# Fitting a minibinder to a DUF1905 domain-containing protein

The surface the binder covers has two neighboring parts, one made of strands and loops and the other of helices. Both mix hydrophobic side chains with charged ones, mostly positive. The target is a DUF1905 domain-containing protein from Bacteroidota, and the binder is a 75-residue miniprotein. Nothing here has been made or tested, so all structures and binding effects are predictions.

Target sequence: MIRFETILQQFGEKGDKTGWTYIQVPQDLAEQLQPGSRKTFRVKGKIDAFAIKGVALMPMRDGSFMLPVNAAMRKGIHKKKGAMVVVSISVDKTPPAIPPALKECLDDEPKAMEFFQQLTLSNRNYFIKWIEGVKNEMAQAKRIAQTIDALLLKQNFVDMMRAHKAQKQKDKGF

Starting binder sequence: ENTIFFYIPSKDKTVVAVPVDDGKADVTLFDKDANELAFIQVPVSFVPVDFDGEVDENDPEVIKSFEDLIELMED

Computed backbone of the complex, before any changes:
Amino acid sequence: MIRFETILQQFGEKGDKTGWTYIQVPQDLAEQLQPGSRKTFRVKGKIDAFAIKGVALMPMRDGSFMLPVNAAMRKGIHKKKGAMVVVSISVDKTPPAIPPALKECLDDEPKAMEFFQQLTLSNRNYFIKWIEGVKNEMAQAKRIAQTIDALLLKQNFVDMMRAHKAQKQKDKGF
Amino acid sequence: ENTIFFYIPSKDKTVVAVPVDDGKADVTLFDKDANELAFIQVPVSFVPVDFDGEVDENDPEVIKSFEDLIELMED
Repeated sequence: MIRFETILQQFGEKGDKTGWTYIQVPQDLAEQLQPGSRKTFRVKGKIDAFAIKGVALMPMRDGSFMLPVNAAMRKGIHKKKGAMVVVSISVDKTPPAIPPALKECLDDEPKAMEFFQQLTLSNRNYFIKWIEGVKNEMAQAKRIAQTIDALLLKQNFVDMMRAHKAQKQKDKGF
Repeated sequence: ENTIFFYIPSKDKTVVAVPVDDGKADVTLFDKDANELAFIQVPVSFVPVDFDGEVDENDPEVIKSFEDLIELMED
């Protein structure tokens, strides 16, 4: 848990149309949350009195992290860029190594499970992070089905993504 | 070694790409209000710009490549 005061900032001076609000988390405070990490990680806690969970902290060039402040957060704290806020955050939990719904589908498809187990951990994680990258259960179920189909065709994640891109080009009119 | 922020005018969305270990990139899609819409991890080669170089935000080929990436993320 870290607690600090800061001023809401607006990103997008570069790239001209990216004008959303963010909080800069200083490097020394981010190190207290997750030492040695230069990856996106997730936090929970509060901005003033407004509760947040599962919010991505994204690393910046200077070693600080950016916390995006969406419209719901801005309305909840009644503040905009230039205002002082109190940030109280801790690391939000890490997802399971394999989504339970994916495991169920793999258990029911021995040939897909066989190919999945032949993949390196790095290659398995591409699928897992892709499935976990959407919050909607129907969207997750669709991605699980696509993963099983790819595995039955002996496609790794890169193969599957290239096939999806090729299929979209055919669907747009040839 | 830079985090890339790429605004896509046709979609009114922003892609944030972060280079991470083992030649991978974390890619997060946001709408205009900074709501997270999707997250994927991909090889760095899927990101159509160099993390060490300058990004030409007006290059039509770069824009199209990010539009294609978004389509993979939104499905």

Each design adds substitutions to the current lead, the best binder so far, and is compared with it. Substituted residues always belong to the binder.

## Along the target's strands and loops

The first design changes asparagine 2 to alanine and aspartate 33 to alanine, for a predicted loss in affinity. In the lead, these loop residues touch the target: Asn2 hydrogen-bonds to Arg61, and Asp33 rests against Ala71. Alanine cannot make that side-chain hydrogen bond. The variant has no reliable modelled position on the target, so the explanation is tentative.

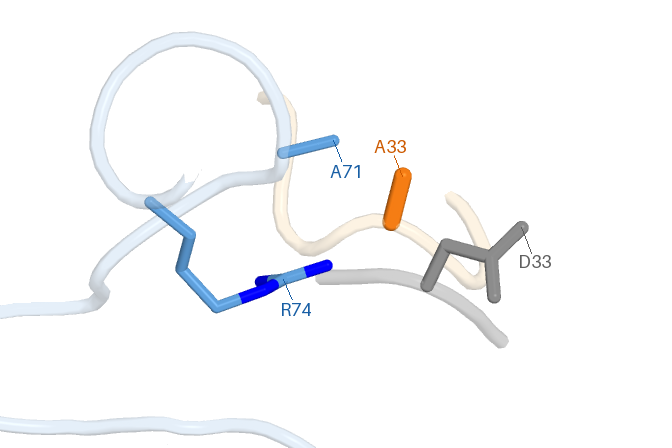
Aspartate 33 to alanine near target Ala71 and Arg74, with the old side chain gray, the new one orange and target residues blue. Each close-up shows one of several predicted models, with close polar atoms joined by dashes; the text counts only contacts that most of the models share.

With valine 18 to alanine, lysine 24 to arginine and phenylalanine 39 to leucine, the variant is predicted to be a far worse binder. All three sit on strands. Val18 lies against target Pro59, and Lys24 contacts target Ser122 and Tyr126. Phe39 leans on target Lys129 while its backbone hydrogen-bonds with Gly133. The smaller side chains may lose packing, but the variant's placement is too uncertain to tell.

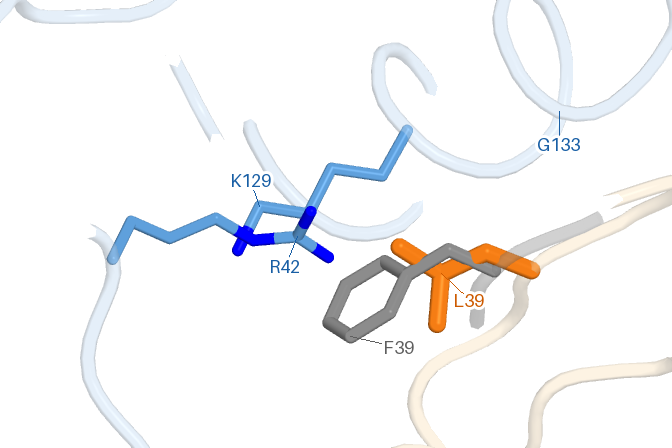
Phenylalanine 39 to leucine, with target Arg42, Lys129 and Gly133.

Next come phenylalanine 30 to leucine and glutamate 36 to aspartate, and the computed comparison reads worse. Phe30, on the third strand, covers target Met58 and Pro68, while Glu36 reaches from a loop to form a salt bridge with target Arg42. Both replacements are shorter and may fail to reach, though no dependable complex emerges to show it.

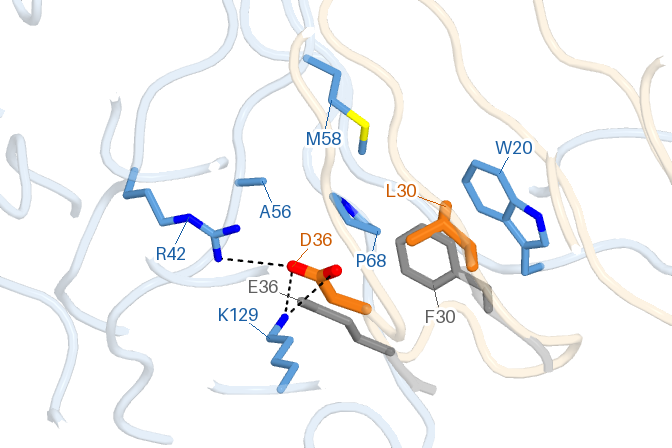
Phenylalanine 30 to leucine and glutamate 36 to aspartate, with target Trp20, Arg42, Met58 and Pro68.

If the binder acquires asparagine 2 to valine and glutamate 36 to leucine, the complex is expected to be much less stable. Hydrophobic side chains replace the polar partners of target Arg61 and Arg42. The binding arrangement becomes unclear, plausibly because neither arginine is offered a hydrogen bond by the new side chains.

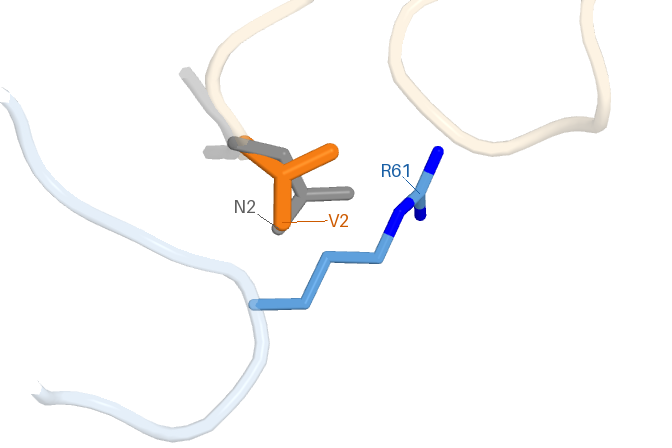
Asparagine 2 to valine beside target Arg61.

## The binder's fourth strand and the target's helices

Following alanine 34 to tyrosine, leucine 37 to phenylalanine and phenylalanine 39 to leucine, predicted binding is greatly reduced. Ala34 sits in a loop against target Trp20 and Asn70, where a ring may not fit. Leu37 only grazes target Gly133, and position 39 again loses its ring beside target Lys129. With no trustworthy structure, the blame cannot be divided.

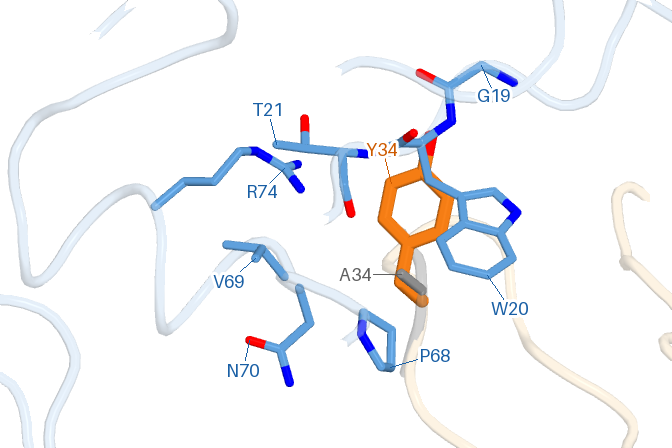
Alanine 34 to tyrosine, laid onto the earlier design's pose near target Trp20, Pro68 and Asn70.

Under phenylalanine 39 to isoleucine and aspartate 68 to glutamate, the modelled interface becomes weaker. Asp68, on the binder's helix, has no consistent target contact in this lead. Suspicion therefore falls on position 39, where a branched side chain may cover target Lys129 less well than a ring, although the variant cannot be placed with confidence.

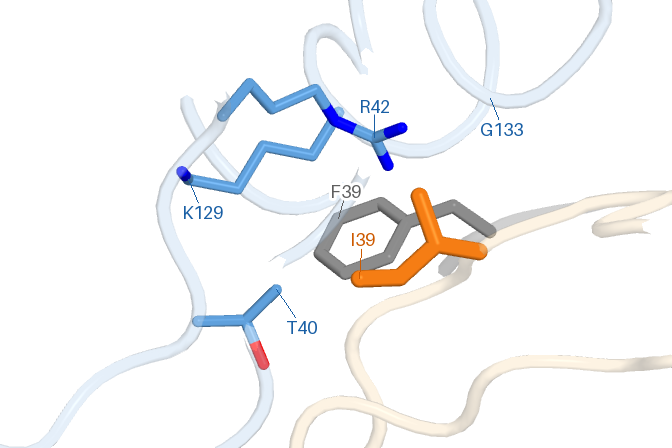
Phenylalanine 39 to isoleucine, laid onto the earlier design's pose near target Lys129 and Gly133.

Combining valine 18 to glutamine, aspartate 33 to phenylalanine and isoleucine 40 to valine gives a predicted loss in affinity. The lead's residues rest on target Pro59, Ala71 and Trp130, respectively. The substitutions put a polar group by the proline, bulk by the alanine and less hydrocarbon by the tryptophan. Any could matter, and the docking is unresolved.

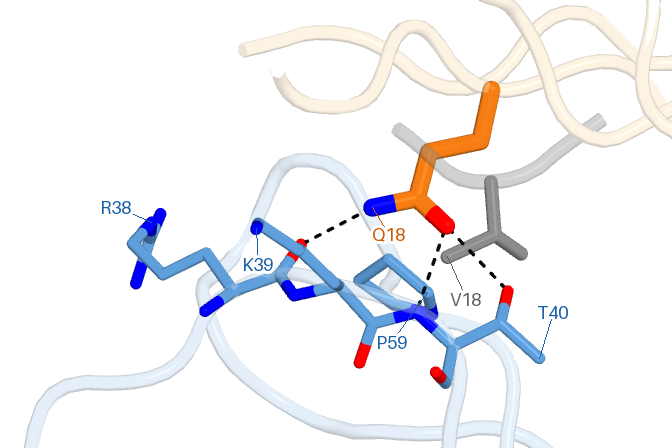
Valine 18 to glutamine, with target Lys39, Thr40 and Pro59.

With alanine 38 to serine, glutamate 57 to lysine and leucine 72 to phenylalanine, the variant is predicted to be a better binder. Positions 38 and 57 previously just brushed the target. Now Ser38 hydrogen-bonds to target Arg143, and the loop residue Lys57 forms a salt bridge with target Asp16. On the binder's helix, Leu72 touched target Met161, whereas Phe72 also reaches Trp130, Phe157 and His164, suggesting that the ring fills this largely hydrophobic patch better. All three may contribute, and this design becomes the current lead.

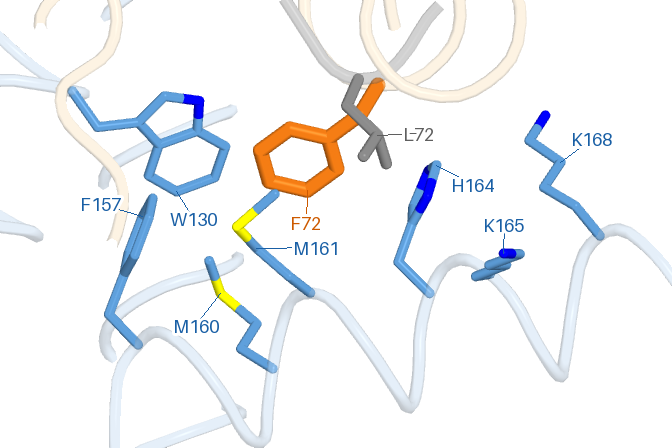
Leucine 72 to phenylalanine among target Trp130, Phe157, Met161 and His164.

For alanine 34 to leucine, serine 38 to aspartate and phenylalanine 46 to serine, the computed result is far worse. Leucine may crowd target Trp20, and serine gives up the hydrophobic surface that Phe46, in a loop, lays on target Val158 and Met161. Aspartate could in principle pair with target Arg143, as Ser38 does, but no settled complex is available to check.

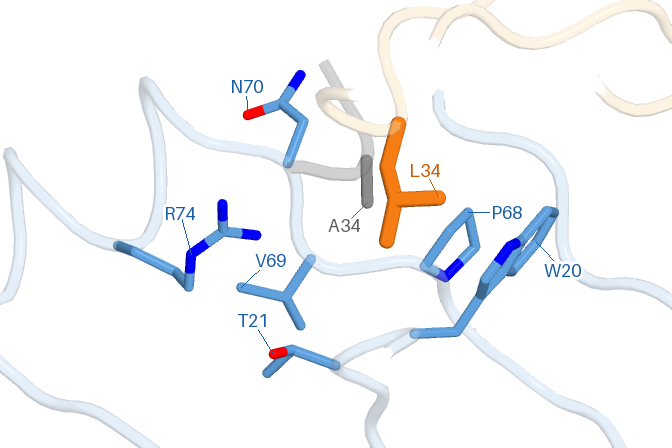
Alanine 34 to leucine near target Trp20, Pro68 and Asn70.

## Around target Trp20 and the binder's tail

Should the binder acquire threonine 14 to histidine, glutamate 36 to glutamine and methionine 73 to tryptophan, the complex is expected to be much less stable. Thr14, on the second strand, touches target Trp20 and hydrogen-bonds to the backbone of Asp16. Met73 binds target Arg143 through its own backbone. Added bulk may disturb either site, and glutamine removes the charge facing target Arg42. The variant's orientation remains uncertain.

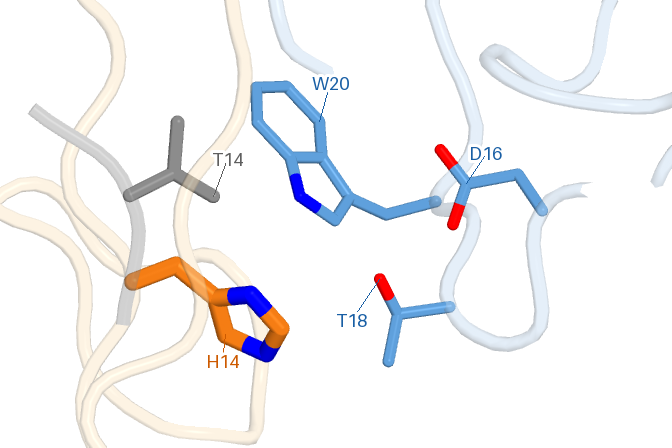
Threonine 14 to histidine, with target Asp16, Thr18 and Trp20.

After phenylalanine 5 to tryptophan, phenylalanine 6 to histidine and aspartate 31 to phenylalanine, predicted binding drops sharply. Phe5, on the first strand, nestles among target Asp16, Lys17, Met60 and Met66, while Phe6 and Asp31 scarcely meet the target. Tryptophan may overfill that site, but there is no reliable pose to confirm it.

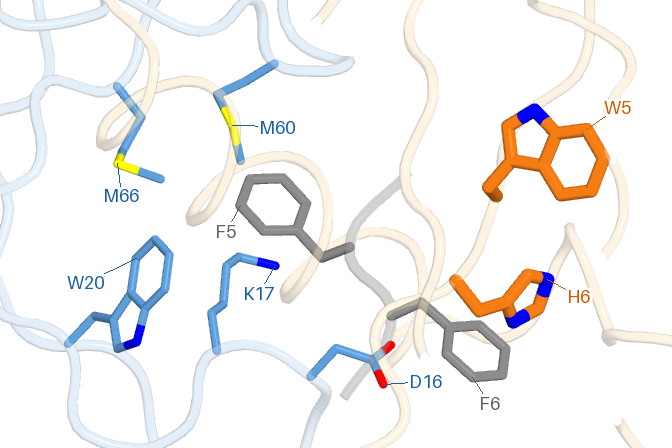
Phenylalanine 5 to tryptophan and phenylalanine 6 to histidine, laid onto the earlier design's pose near target Asp16, Lys17, Met60 and Met66.

Under phenylalanine 72 to leucine and aspartate 75 to glutamine, the modelled interface weakens. Leu72 retains only target Met161 from the patch that the ring covered. The terminal Asp75 made salt bridges with target Lys142 and Lys168 and a hydrogen bond to His164; neutral Gln75 instead makes a backbone hydrogen bond to Arg143. Binder Ser38 also loses its hydrogen bond. Both reduced packing and lost charge probably count.

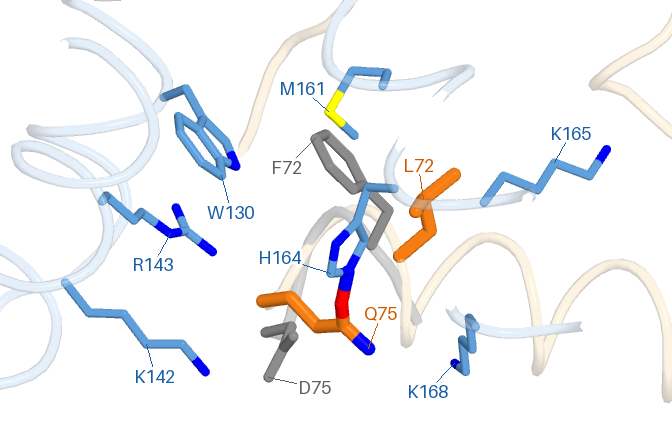
Phenylalanine 72 to leucine and aspartate 75 to glutamine, with target Trp130, Lys142, Met161, His164 and Lys168.

## Across the binder's third and fourth strands

Threonine 28 to histidine with phenylalanine 30 to methionine gives a predicted gain in affinity. Thr28 had no lasting target contact, but His28 lies against target Met58. Met30 keeps this lead's contacts with target Trp20 and Met58 and adds Pro68, and the backbone of binder Asp31 now hydrogen-bonds to Trp20. Long, flexible methionine may follow this surface better than a rigid ring or the shorter leucine tried earlier. Both substitutions are carried forward.

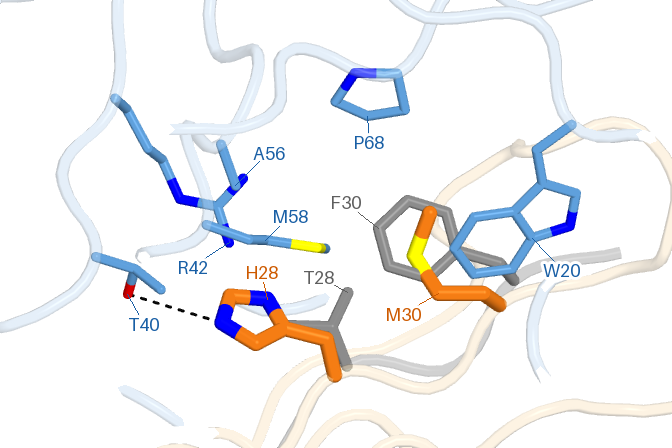
Threonine 28 to histidine and phenylalanine 30 to methionine, with target Trp20, Met58 and Pro68.

With phenylalanine 39 to tyrosine, isoleucine 40 to methionine and phenylalanine 46 to leucine, the variant is a better predicted binder. Tyr39 preserves the backbone pairing with target Gly133 and regains the starting design's contact with Lys129, consistent with a preference for a ring here. Met40 stays on target Trp130 and Phe157, with a less certain hold on Met161, and Leu46 keeps target Val158 and Met161. These modest shifts do not single out a cause. All three join the current lead.

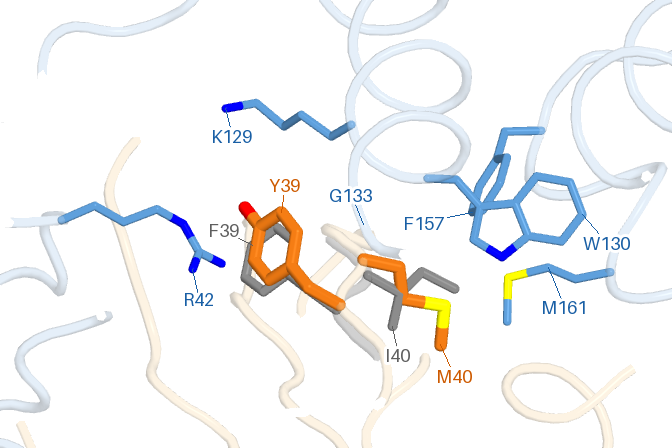
Phenylalanine 39 to tyrosine and isoleucine 40 to methionine, with target Lys129, Trp130, Gly133 and Phe157.

For lysine 11 to tyrosine and valine 42 to glycine, the computed result is better. Loop position 11 has no regular target contact either way. Val42 rested on target Met161, whereas Gly42 only skims Tyr126, and binder Leu46 loses target Val158. The contacts do not explain the gain. Both substitutions are kept.

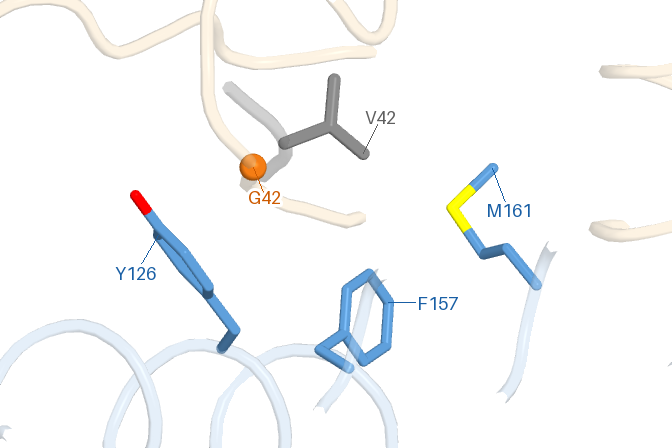
Valine 42 to glycine near target Tyr126, Phe157 and Met161.

If the binder acquires lysine 24 to glutamate and glutamate 71 to aspartate, the complex is expected to be less stable. Glu24 keeps the contacts with target Ser122 and Tyr126 and adds a hydrogen bond to the tyrosine. Asp71, on the helix, keeps the salt bridge to target Lys172, and binder His28 gains a hydrogen bond to target Thr40. Nothing here accounts for the loss: extra hydrogen bonds need not improve a design.

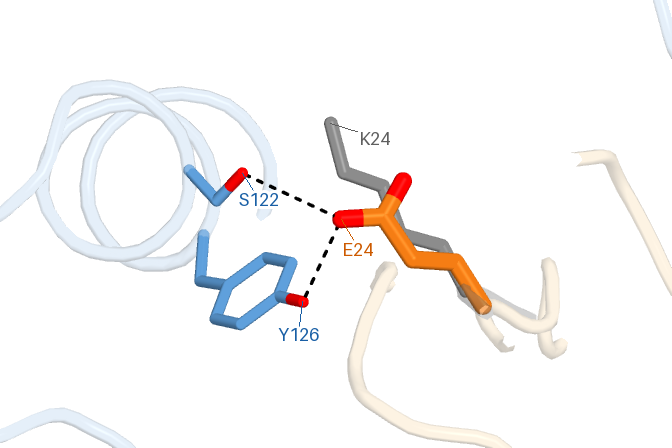
Lysine 24 to glutamate, with target Ser122 and Tyr126.

## The whole interface

The best design is the one completed by lysine 11 to tyrosine and valine 42 to glycine. It also carries His28, Met30, Ser38, Tyr39, Met40, Leu46, Lys57 and Phe72. It is predicted to bind far better than the start, with a confidently modelled interface.

Final binder sequence: ENTIFFYIPSYDKTVVAVPVDDGKADVHLMDKDANELSYMQGPVSLVPVDFDGEVDKNDPEVIKSFEDLIEFMED

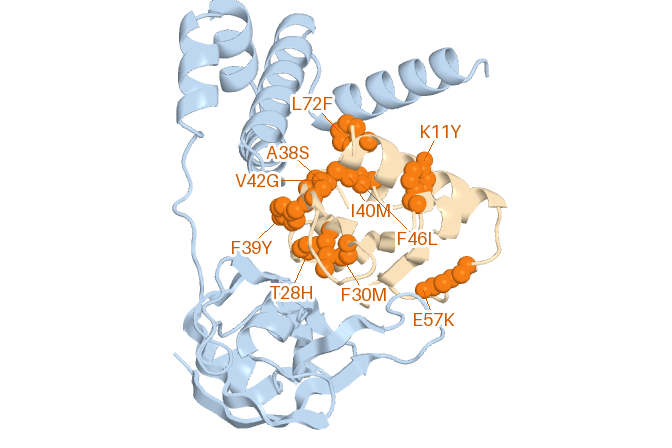
The final complex, with the target pale blue, the binder pale orange and side chains that differ from the start as orange spheres.

Because substitutions always come in groups, each preference below is an inference. The predictions favor hydrophobic cover on both parts of the target. Binder Phe5, His28 and Met30 cover the region of target Trp20, Met58, Met60 and Pro68, with binder Val18 on Pro59. Binder Met40, Leu46 and Phe72 cover the helical patch around target Trp130, Phe157 and Met161. Between them, an aromatic residue at binder position 39 lies on target Lys129 and pairs its backbone with Gly133.

Around these patches, the predictions favor matched polar partners: binder Glu36 for target Arg42, Asp75 for Lys142 and Lys168, Ser38 for Arg143, and Lys57 for Asp16. They also favor keeping binder Asn2 and Lys24. They disfavor designs that enlarge binder positions 5, 14 or 34, put leucine or isoleucine at 39, put serine at 46, shorten or neutralize Glu36, or give up the ring at 72 together with the acidic side chain at 75.